Reshaping a nanobody against an L7Ae family protein

The target is a ribosomal L7Ae/L30e/S12e/Gadd45 family protein from a Calditrichota bacterium, possibly one domain of it.

Target sequence: MARIQQIELKEKLITLLGFAKKSRQLICGYEGVRRGVSRNTIVFIVIDNELAEHTKEKIHHLARKQGIPVYSAKPQKNGVKLVDSTGYKVVGMSRGGLADGFMSTLKQES

Starting nanobody: QVQLVESGGGLVQAGDSLRLSCAASGRGASRYRRAWFRQAPGKEREFVAAIGPDDGGTYYADSVRGRFTISKDNAKNTVNLRMNSLKSEDTAIYYCAALRVYRSARTGYYVVDFYWGQGTQVTVSS

A model of the two together, with the target as the first chain:
Amino acid sequence: MARIQQIELKEKLITLLGFAKKSRQLICGYEGVRRGVSRNTIVFIVIDNELAEHTKEKIHHLARKQGIPVYSAKPQKNGVKLVDSTGYKVVGMSRGGLADGFMSTLKQES
Amino acid sequence: QVQLVESGGGLVQAGDSLRLSCAASGRGASRYRRAWFRQAPGKEREFVAAIGPDDGGTYYADSVRGRFTISKDNAKNTVNLRMNSLKSEDTAIYYCAALRVYRSARTGYYVVDFYWGQGTQVTVSS
Repeated sequence: MARIQQIELKEKLITLLGFAKKSRQLICGYEGVRRGVSRNTIVFIVIDNELAEHTKEKIHHLARKQGIPVYSAKPQKNGVKLVDSTGYKVVGMSRGGLADGFMSTLKQES
Repeated sequence: QVQLVESGGGLVQAGDSLRLSCAASGRGASRYRRAWFRQAPGKEREFVAAIGPDDGGTYYADSVRGRFTISKDNAKNTVNLRMNSLKSEDTAIYYCAALRVYRSARTGYYVVDFYWGQGTQVTVSS
């Protein structure tokens, strides 16, 4: 289980999530994400670090079967929680330029 | 506090090109990341393109990639959308959007500010 990468939602990532949400490129909530994974419409998942452990396990299992990366967002020193920026503790990103930008930003900030 | 004004919409034929502009004004307007969205009749507003504050950050919806180009003119605080090879499916109201992320000094948390423009109509006839 140590394969879920922990990330921090910094300004650029929050910006990309914000545009994605406003454009319906951000699939929100567990059930939406589950359906999106089964339909192969999600390229990665972001979960709130405070999400219930049972739910994290369900998401990890679902994502692992399809080879979909899962990132756990944990704020540093009063940083932004996923739920504060998106309204949800689980989100998935649709394929496209915003998703590409998000993943490349993680690569640069790691 | 930020105001966005789109211009450049109109009626064109399929295959034509069109250039939209979005001017931003107000306190701190230059700090906002900019984007274009569109809304066709009876449909939800959808993402078209975004441009970041730095040289390397342009993002496009798959339906417009290769045909549309977003750019910015920092001197005029204006973002442009050059639309080539227009199709009837591109008919929509095009909205400029601005998004800023900053850390609140009062709470220490990040805040997301978001503004829409009024929209400009683009109609592509076949």

The site centers on a target helix carrying Thr15, Phe19 and Lys22, flanked by Leu98 and a loop containing Val80. The nanobody meets it with framework residues and all three CDR loops. Numbering runs sequentially along each chain, without an antibody scheme.

All structures and outcomes here are computed rather than measured. Each design adds swaps to the best nanobody so far, the incumbent, and is compared with it.

1. What do p.Arg34Met and p.Gly57Asp do? Arg34 only grazes target Phe19, and Gly57 in CDR2 has no steady contact. The result is a predicted gain, and both swaps carry forward. The pose shifts and Asp57 forms a salt bridge with target Lys12. Met34 remains peripheral, so the charge pair is the likelier cause, though it is not tested alone.

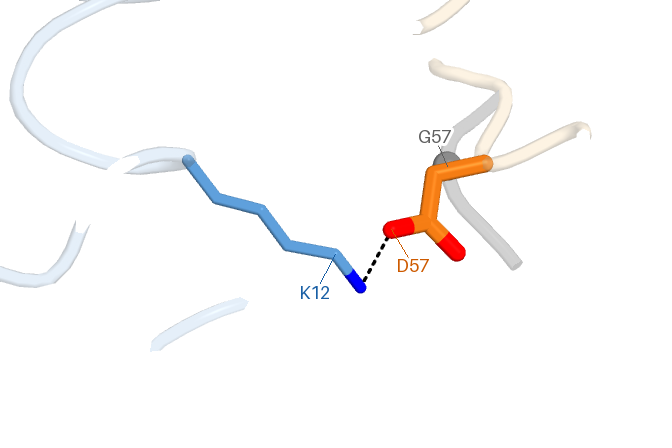
The p.Gly57Asp swap beside target Lys12, with the old binder laid onto the new pose; close-ups show old side chains gray, new ones orange and target residues blue. In every panel, a dashed line is a polar contact in that particular model; the description keeps to bonds found in a majority of the models.

2. How do p.Leu99Tyr and p.Tyr110Arg fare in CDR3? Leu99 rests on target Thr15, Gly18 and Phe19, and Tyr110 on target Val80 and Asp84. This design is expected to be a weaker binder. Tyr99 loses Thr15, while Arg110 pairs with Asp84 but leaves Val80. The salt bridge may not repay the lost packing.

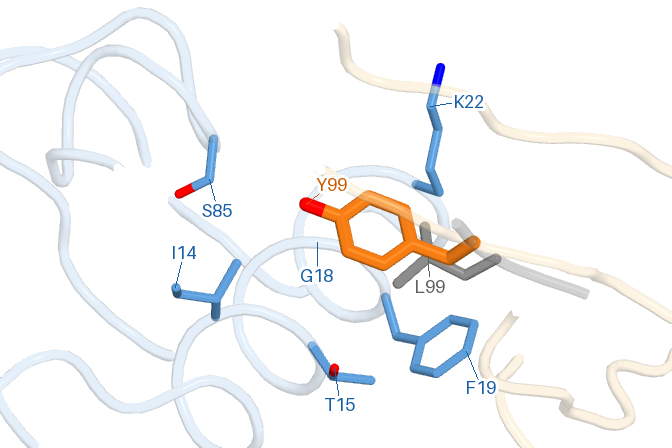
The p.Leu99Tyr swap near target Thr15, Gly18 and Phe19.

3. What about p.Leu99Thr, p.Val101Ile and p.Val112His? Leu99 sits on the central helix, Val101 touches target Ile14, and Val112 meets target Lys22 and Ser85. Together they are predicted to destabilize the complex. Ile101 adds target Val80 and His112 hydrogen-bonds to the Ser85 backbone, but His112 leaves Lys22 and Thr99 keeps only Phe19. Thinner coverage of the helix may be responsible.

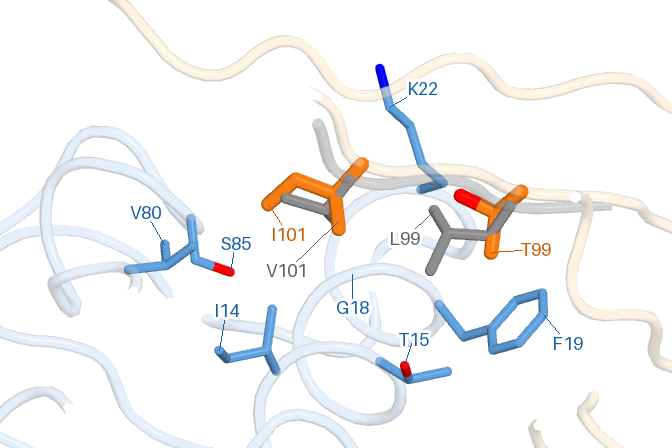
The p.Leu99Thr and p.Val101Ile swaps near target Ile14, Phe19 and Val80.

4. What happens with p.Met34Ile and p.Phe114Asp? Met34 brushes target Phe19, while Phe114 in CDR3 lies against both Phe19 and target Lys22. The answer is a predicted loss. Ile34 stays marginal, and Asp114 bridges to Lys22 but abandons Phe19, suggesting that ring packing is worth more here than a charge pair.

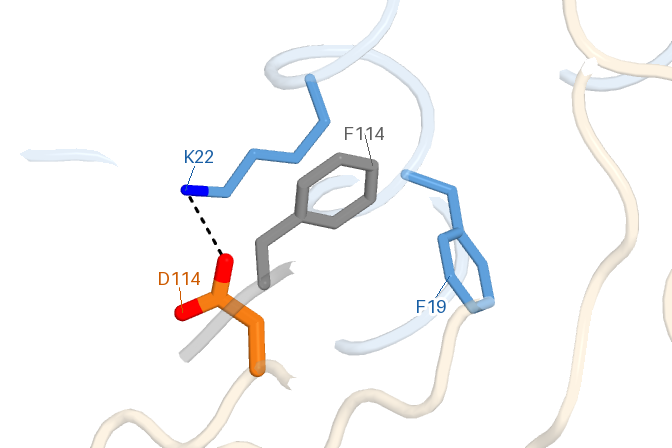
The p.Phe114Asp swap beside target Phe19 and Lys22.

5. How does the complex respond to p.Arg33Gly and p.Tyr59Arg? Arg33 in CDR1 forms a salt bridge with target Glu11 and a hydrogen bond with target Thr15; Tyr59 in CDR2 leans on target Lys12 and Leu16. A weaker binder is expected. Gly33 loses both bonds. Arg59 finds hydrogen bonds to target Thr105 and Gln108, but its positive charge near Lys12 is probably unfavorable.

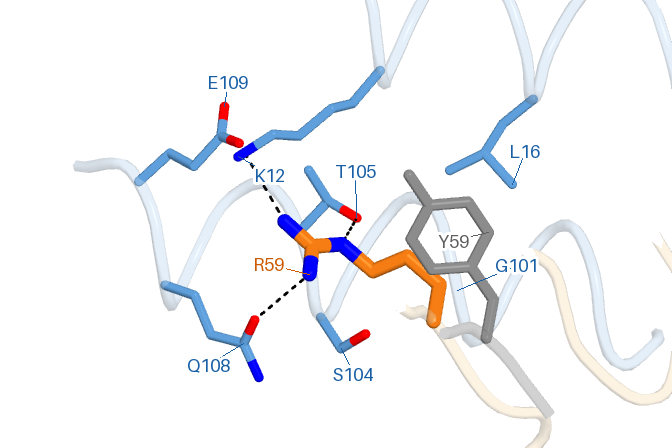
The p.Tyr59Arg swap near target Lys12, Leu16, Thr105 and Gln108.

6. What comes of pairing p.Leu99Thr with p.Phe114Arg? Both original residues touch target Phe19, and Phe114 also reaches target Lys22. The predicted loss is large. No reliable pose emerges, so new contacts cannot be read. Disturbing two neighbors of Phe19 while bringing positive charge toward Lys22 is a plausible cause.

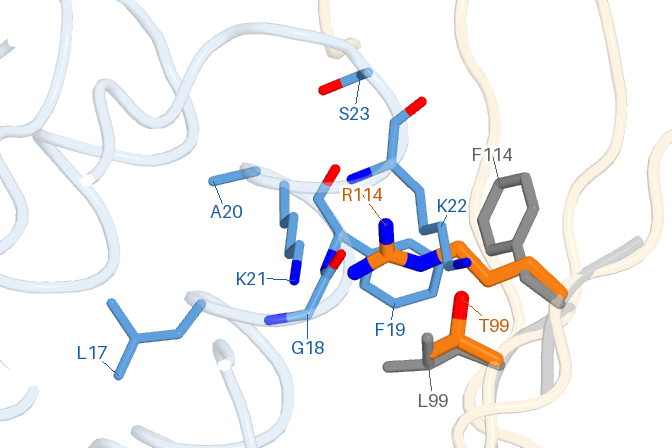
The p.Phe114Arg and p.Leu99Thr swaps near target Phe19 and Lys22, with the variant laid onto the earlier pose.

7. And p.Tyr59Arg with p.Leu99Lys? Tyr59 covers target Lys12 and Leu16, and Leu99 covers target Thr15, Gly18 and Phe19. This pair is predicted to destabilize the complex severely. Again the placement is too uncertain to interpret, though two added positive charges may suit this lysine-bearing helix poorly.

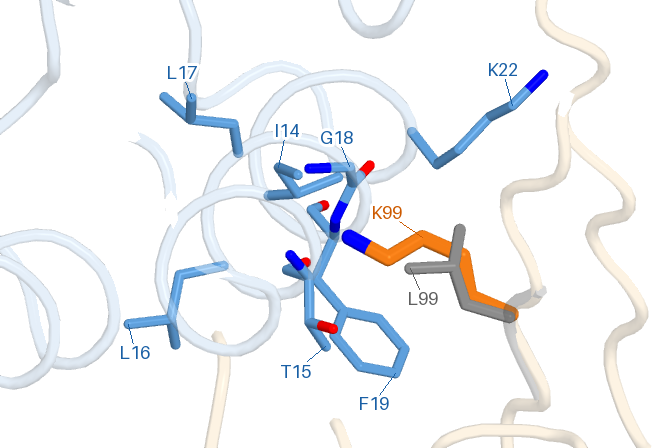
The p.Leu99Lys swap near target Thr15, Gly18 and Phe19, with the variant laid onto the earlier pose.

8. Where do p.Leu99Gln and p.Phe114Tyr lead? The two original side chains share target Phe19. The design is expected to be a weaker binder. Gln99 keeps Phe19 and target Thr15 but drops Gly18, and Tyr114 retains only target Lys22. Even an added hydroxyl may move the ring off Phe19, although either swap could be responsible.

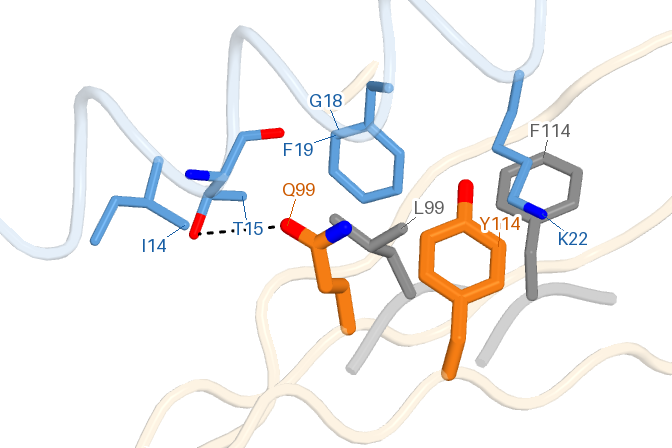
The p.Leu99Gln and p.Phe114Tyr swaps near target Thr15, Phe19 and Lys22.

9. What do two aspartates, p.Arg33Asp and p.Phe114Asp, bring? Arg33 bonds to target Glu11 and Thr15, and Phe114 spans target Phe19 and Lys22. They bring a predicted loss. In a shifted pose, Asp33 touches Thr15 and Phe19 without the old bonds, and Asp114 again trades Phe19 for a Lys22 salt bridge, apparently too little compensation.

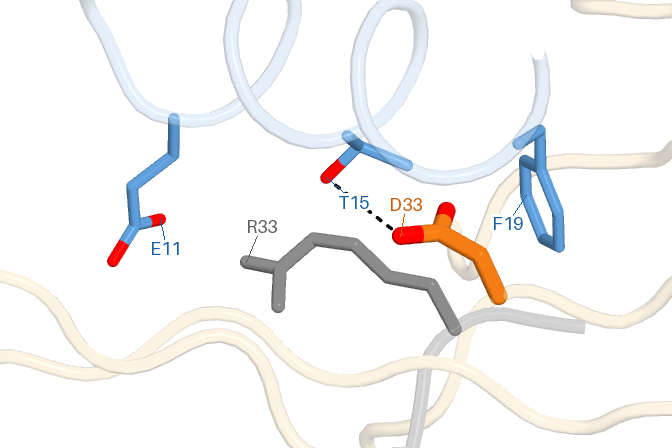
The p.Arg33Asp swap near target Glu11, Thr15 and Phe19.

10. How about p.Arg33Ser and p.Phe114Leu? These replace the same partners of target Glu11 and Thr15, and of target Phe19 and Lys22. A much weaker binder is expected. Leu114 keeps both neighbors, whereas Ser33 scarcely reaches the helix. Losing the arginine's bonds probably matters, but the contacts do not explain the size of the drop.

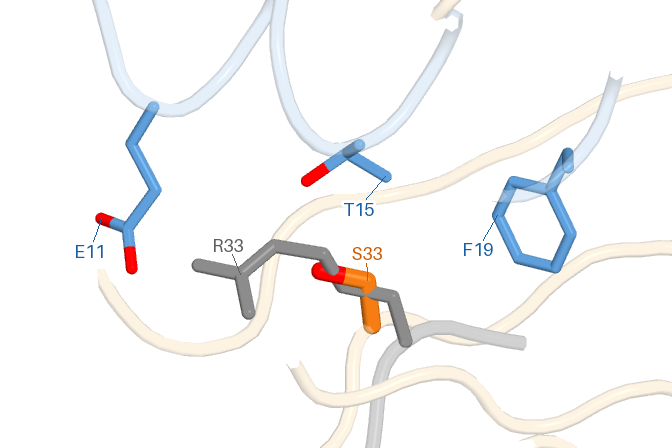
The p.Arg33Ser swap near target Glu11, Thr15 and Phe19.

11. What if p.Tyr110Arg joins p.Arg33Asp and p.Phe114Asp? Tyr110 rests on target Val80 and Asp84, while Arg33 and Phe114 hold the central helix. The outcome is a large predicted loss. The pose shifts, Asp33 hydrogen-bonds to target Thr15, and Asp114 pairs with target Lys22. Arg110 bonds to the Asp84 backbone but leaves Val80. Only this swap separates the design from design 9, so it appears to deepen the loss.

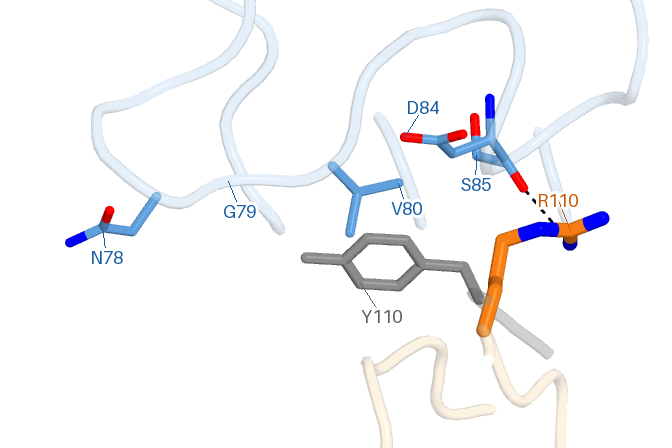
The p.Tyr110Arg swap near target Val80 and Asp84.

12. What follows from p.Gly52Ile and p.Leu99Tyr? Gly52 in CDR2 has no steady partner, and Leu99 contacts target Thr15, Gly18 and Phe19. The pair is predicted to stabilize the complex and enters the incumbent. Ile52 reaches Thr15, Tyr99 adds target Ile14 to the leucine's contacts, and binder Glu44 bridges to target Arg24. Fuller packing probably helps, but Tyr99 also appeared in design 2, so its effect may depend on context.

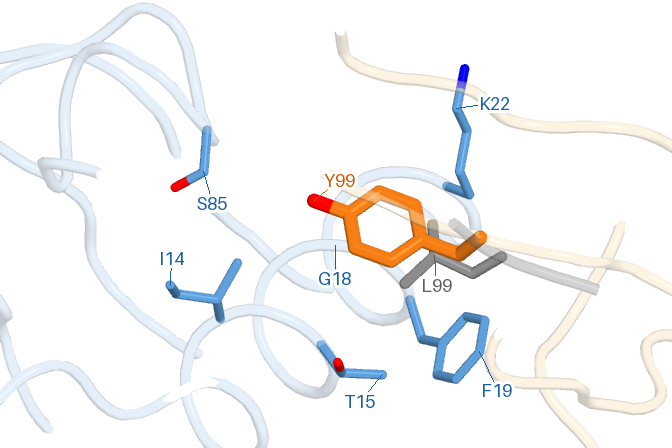
The p.Leu99Tyr swap near target Ile14, Thr15, Gly18 and Phe19.

13. Do p.Met34Ser and p.Asp57Pro matter? Met34 skims target Phe19, and Asp57 pairs with target Lys12. Predicted binding is about unchanged, so the incumbent stays. Ser34 and Pro57 make only glancing contact, and binder Asp55 also loses its Lys12 bridge. New contacts from Ile52 to target Phe19 and Tyr110 to target Asn78 may compensate.

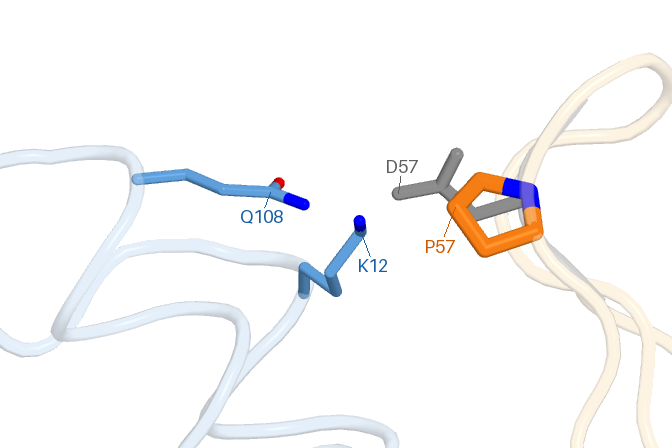
The p.Asp57Pro swap near target Lys12 and Gln108.

14. What is the effect of p.Asp55Lys and p.Val112Thr? Asp55 bridges to target Lys12, while Val112 now only brushes target Asp84 and Ser85. No real change is predicted, and neither swap is kept. Lys55 has no steady contact, and Thr112 settles against Ser85. The lost bridge seems dispensable, perhaps because Asp57 remains.

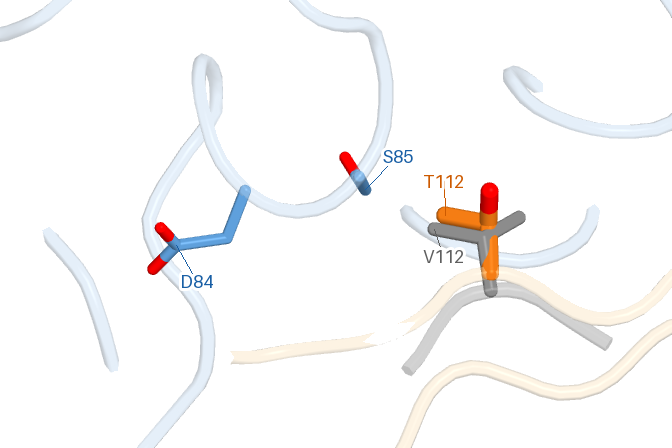
The p.Val112Thr swap beside target Asp84 and Ser85.

15. How do p.Tyr99Asp, p.Tyr109Arg and p.Val112Ile play out? Tyr99 covers target Ile14, Thr15, Gly18 and Phe19; Tyr109 has no steady contact; Val112 grazes target Asp84 and Ser85. The design is expected to be a stronger binder and becomes the incumbent. Asp99 hydrogen-bonds to Thr15 while still touching Phe19, and Ile112 nestles among target Ile14, Val80 and Ser85. Arg109 hardly reaches target Asn78, but Tyr110 gains a backbone hydrogen bond there. These additions plausibly outweigh the loss of Arg33's salt bridge, though no swap is isolated.

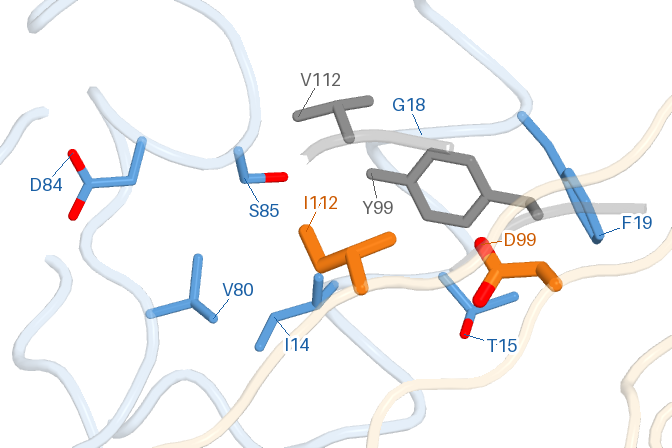
The p.Tyr99Asp and p.Val112Ile swaps near target Ile14, Thr15, Phe19, Val80 and Ser85.

16. What do p.Asp99Tyr, p.Tyr110Arg and p.Phe114Asp give? Asp99 bonds to target Thr15, Tyr110 contacts target Glu11, Gln76, Asn78 and Gly79, and Phe114 covers target Phe19 and Lys22. The combination gives a predicted loss. Tyr99 packs broadly, and Arg110 and Asp114 bridge to target Asp84 and Lys22. But the old contacts with Asn78 and Phe19 at positions 110 and 114 disappear, which probably costs more.

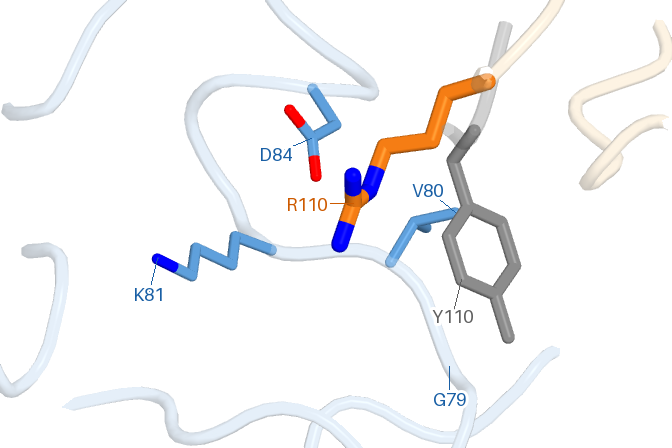
The p.Tyr110Arg swap near target Gly79, Val80 and Asp84, with the old binder laid onto the new pose.

Design 15 is the overall best, with a confidently modelled interface and a large predicted gain over the start. It carries p.Arg34Met, p.Gly52Ile, p.Gly57Asp, p.Leu99Asp, p.Tyr109Arg and p.Val112Ile.

Final nanobody: QVQLVESGGGLVQAGDSLRLSCAASGRGASRYRMAWFRQAPGKEREFVAAIIPDDGDTYYADSVRGRFTISKDNAKNTVNLRMNSLKSEDTAIYYCAADRVYRSARTGRYVIDFYWGQGTQVTVSS

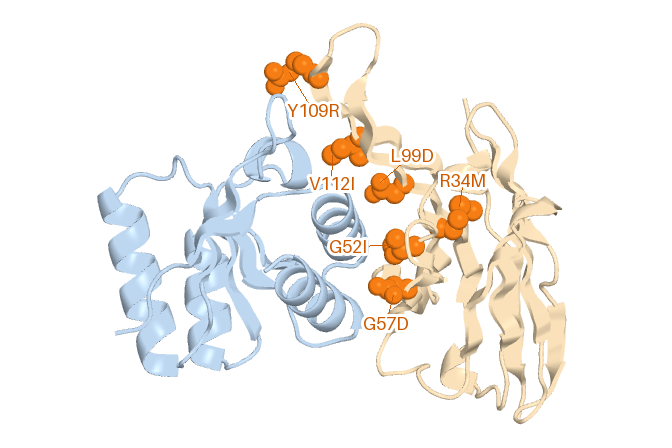
The whole final complex, with the target pale blue, the binder pale orange and side chains that differ from the start as orange spheres.

The predictions favor surrounding target Phe19 with nonpolar binder residues: Ala35, Phe37, Ala50 and Phe114. They also favor Arg33 by target Glu11 and Thr15, Tyr59 over target Lys12 and Leu16, and Tyr110 along the Asn78 loop. Every design replacing Arg33, Tyr59, Tyr110 or Phe114 ranks lower, though always with other swaps present.

Binder position 99 appears to need contact with both Thr15 and Phe19, through packing or a hydrogen bond, without that guaranteeing a gain. Isoleucine at 112 suits the Ile14 and Val80 patch. Acidic CDR2 residues complement Lys12 but seem optional. The predictions argue against positive charge at binder positions 59, 99 and 114, and against trading a well-packed aromatic ring for a salt bridge.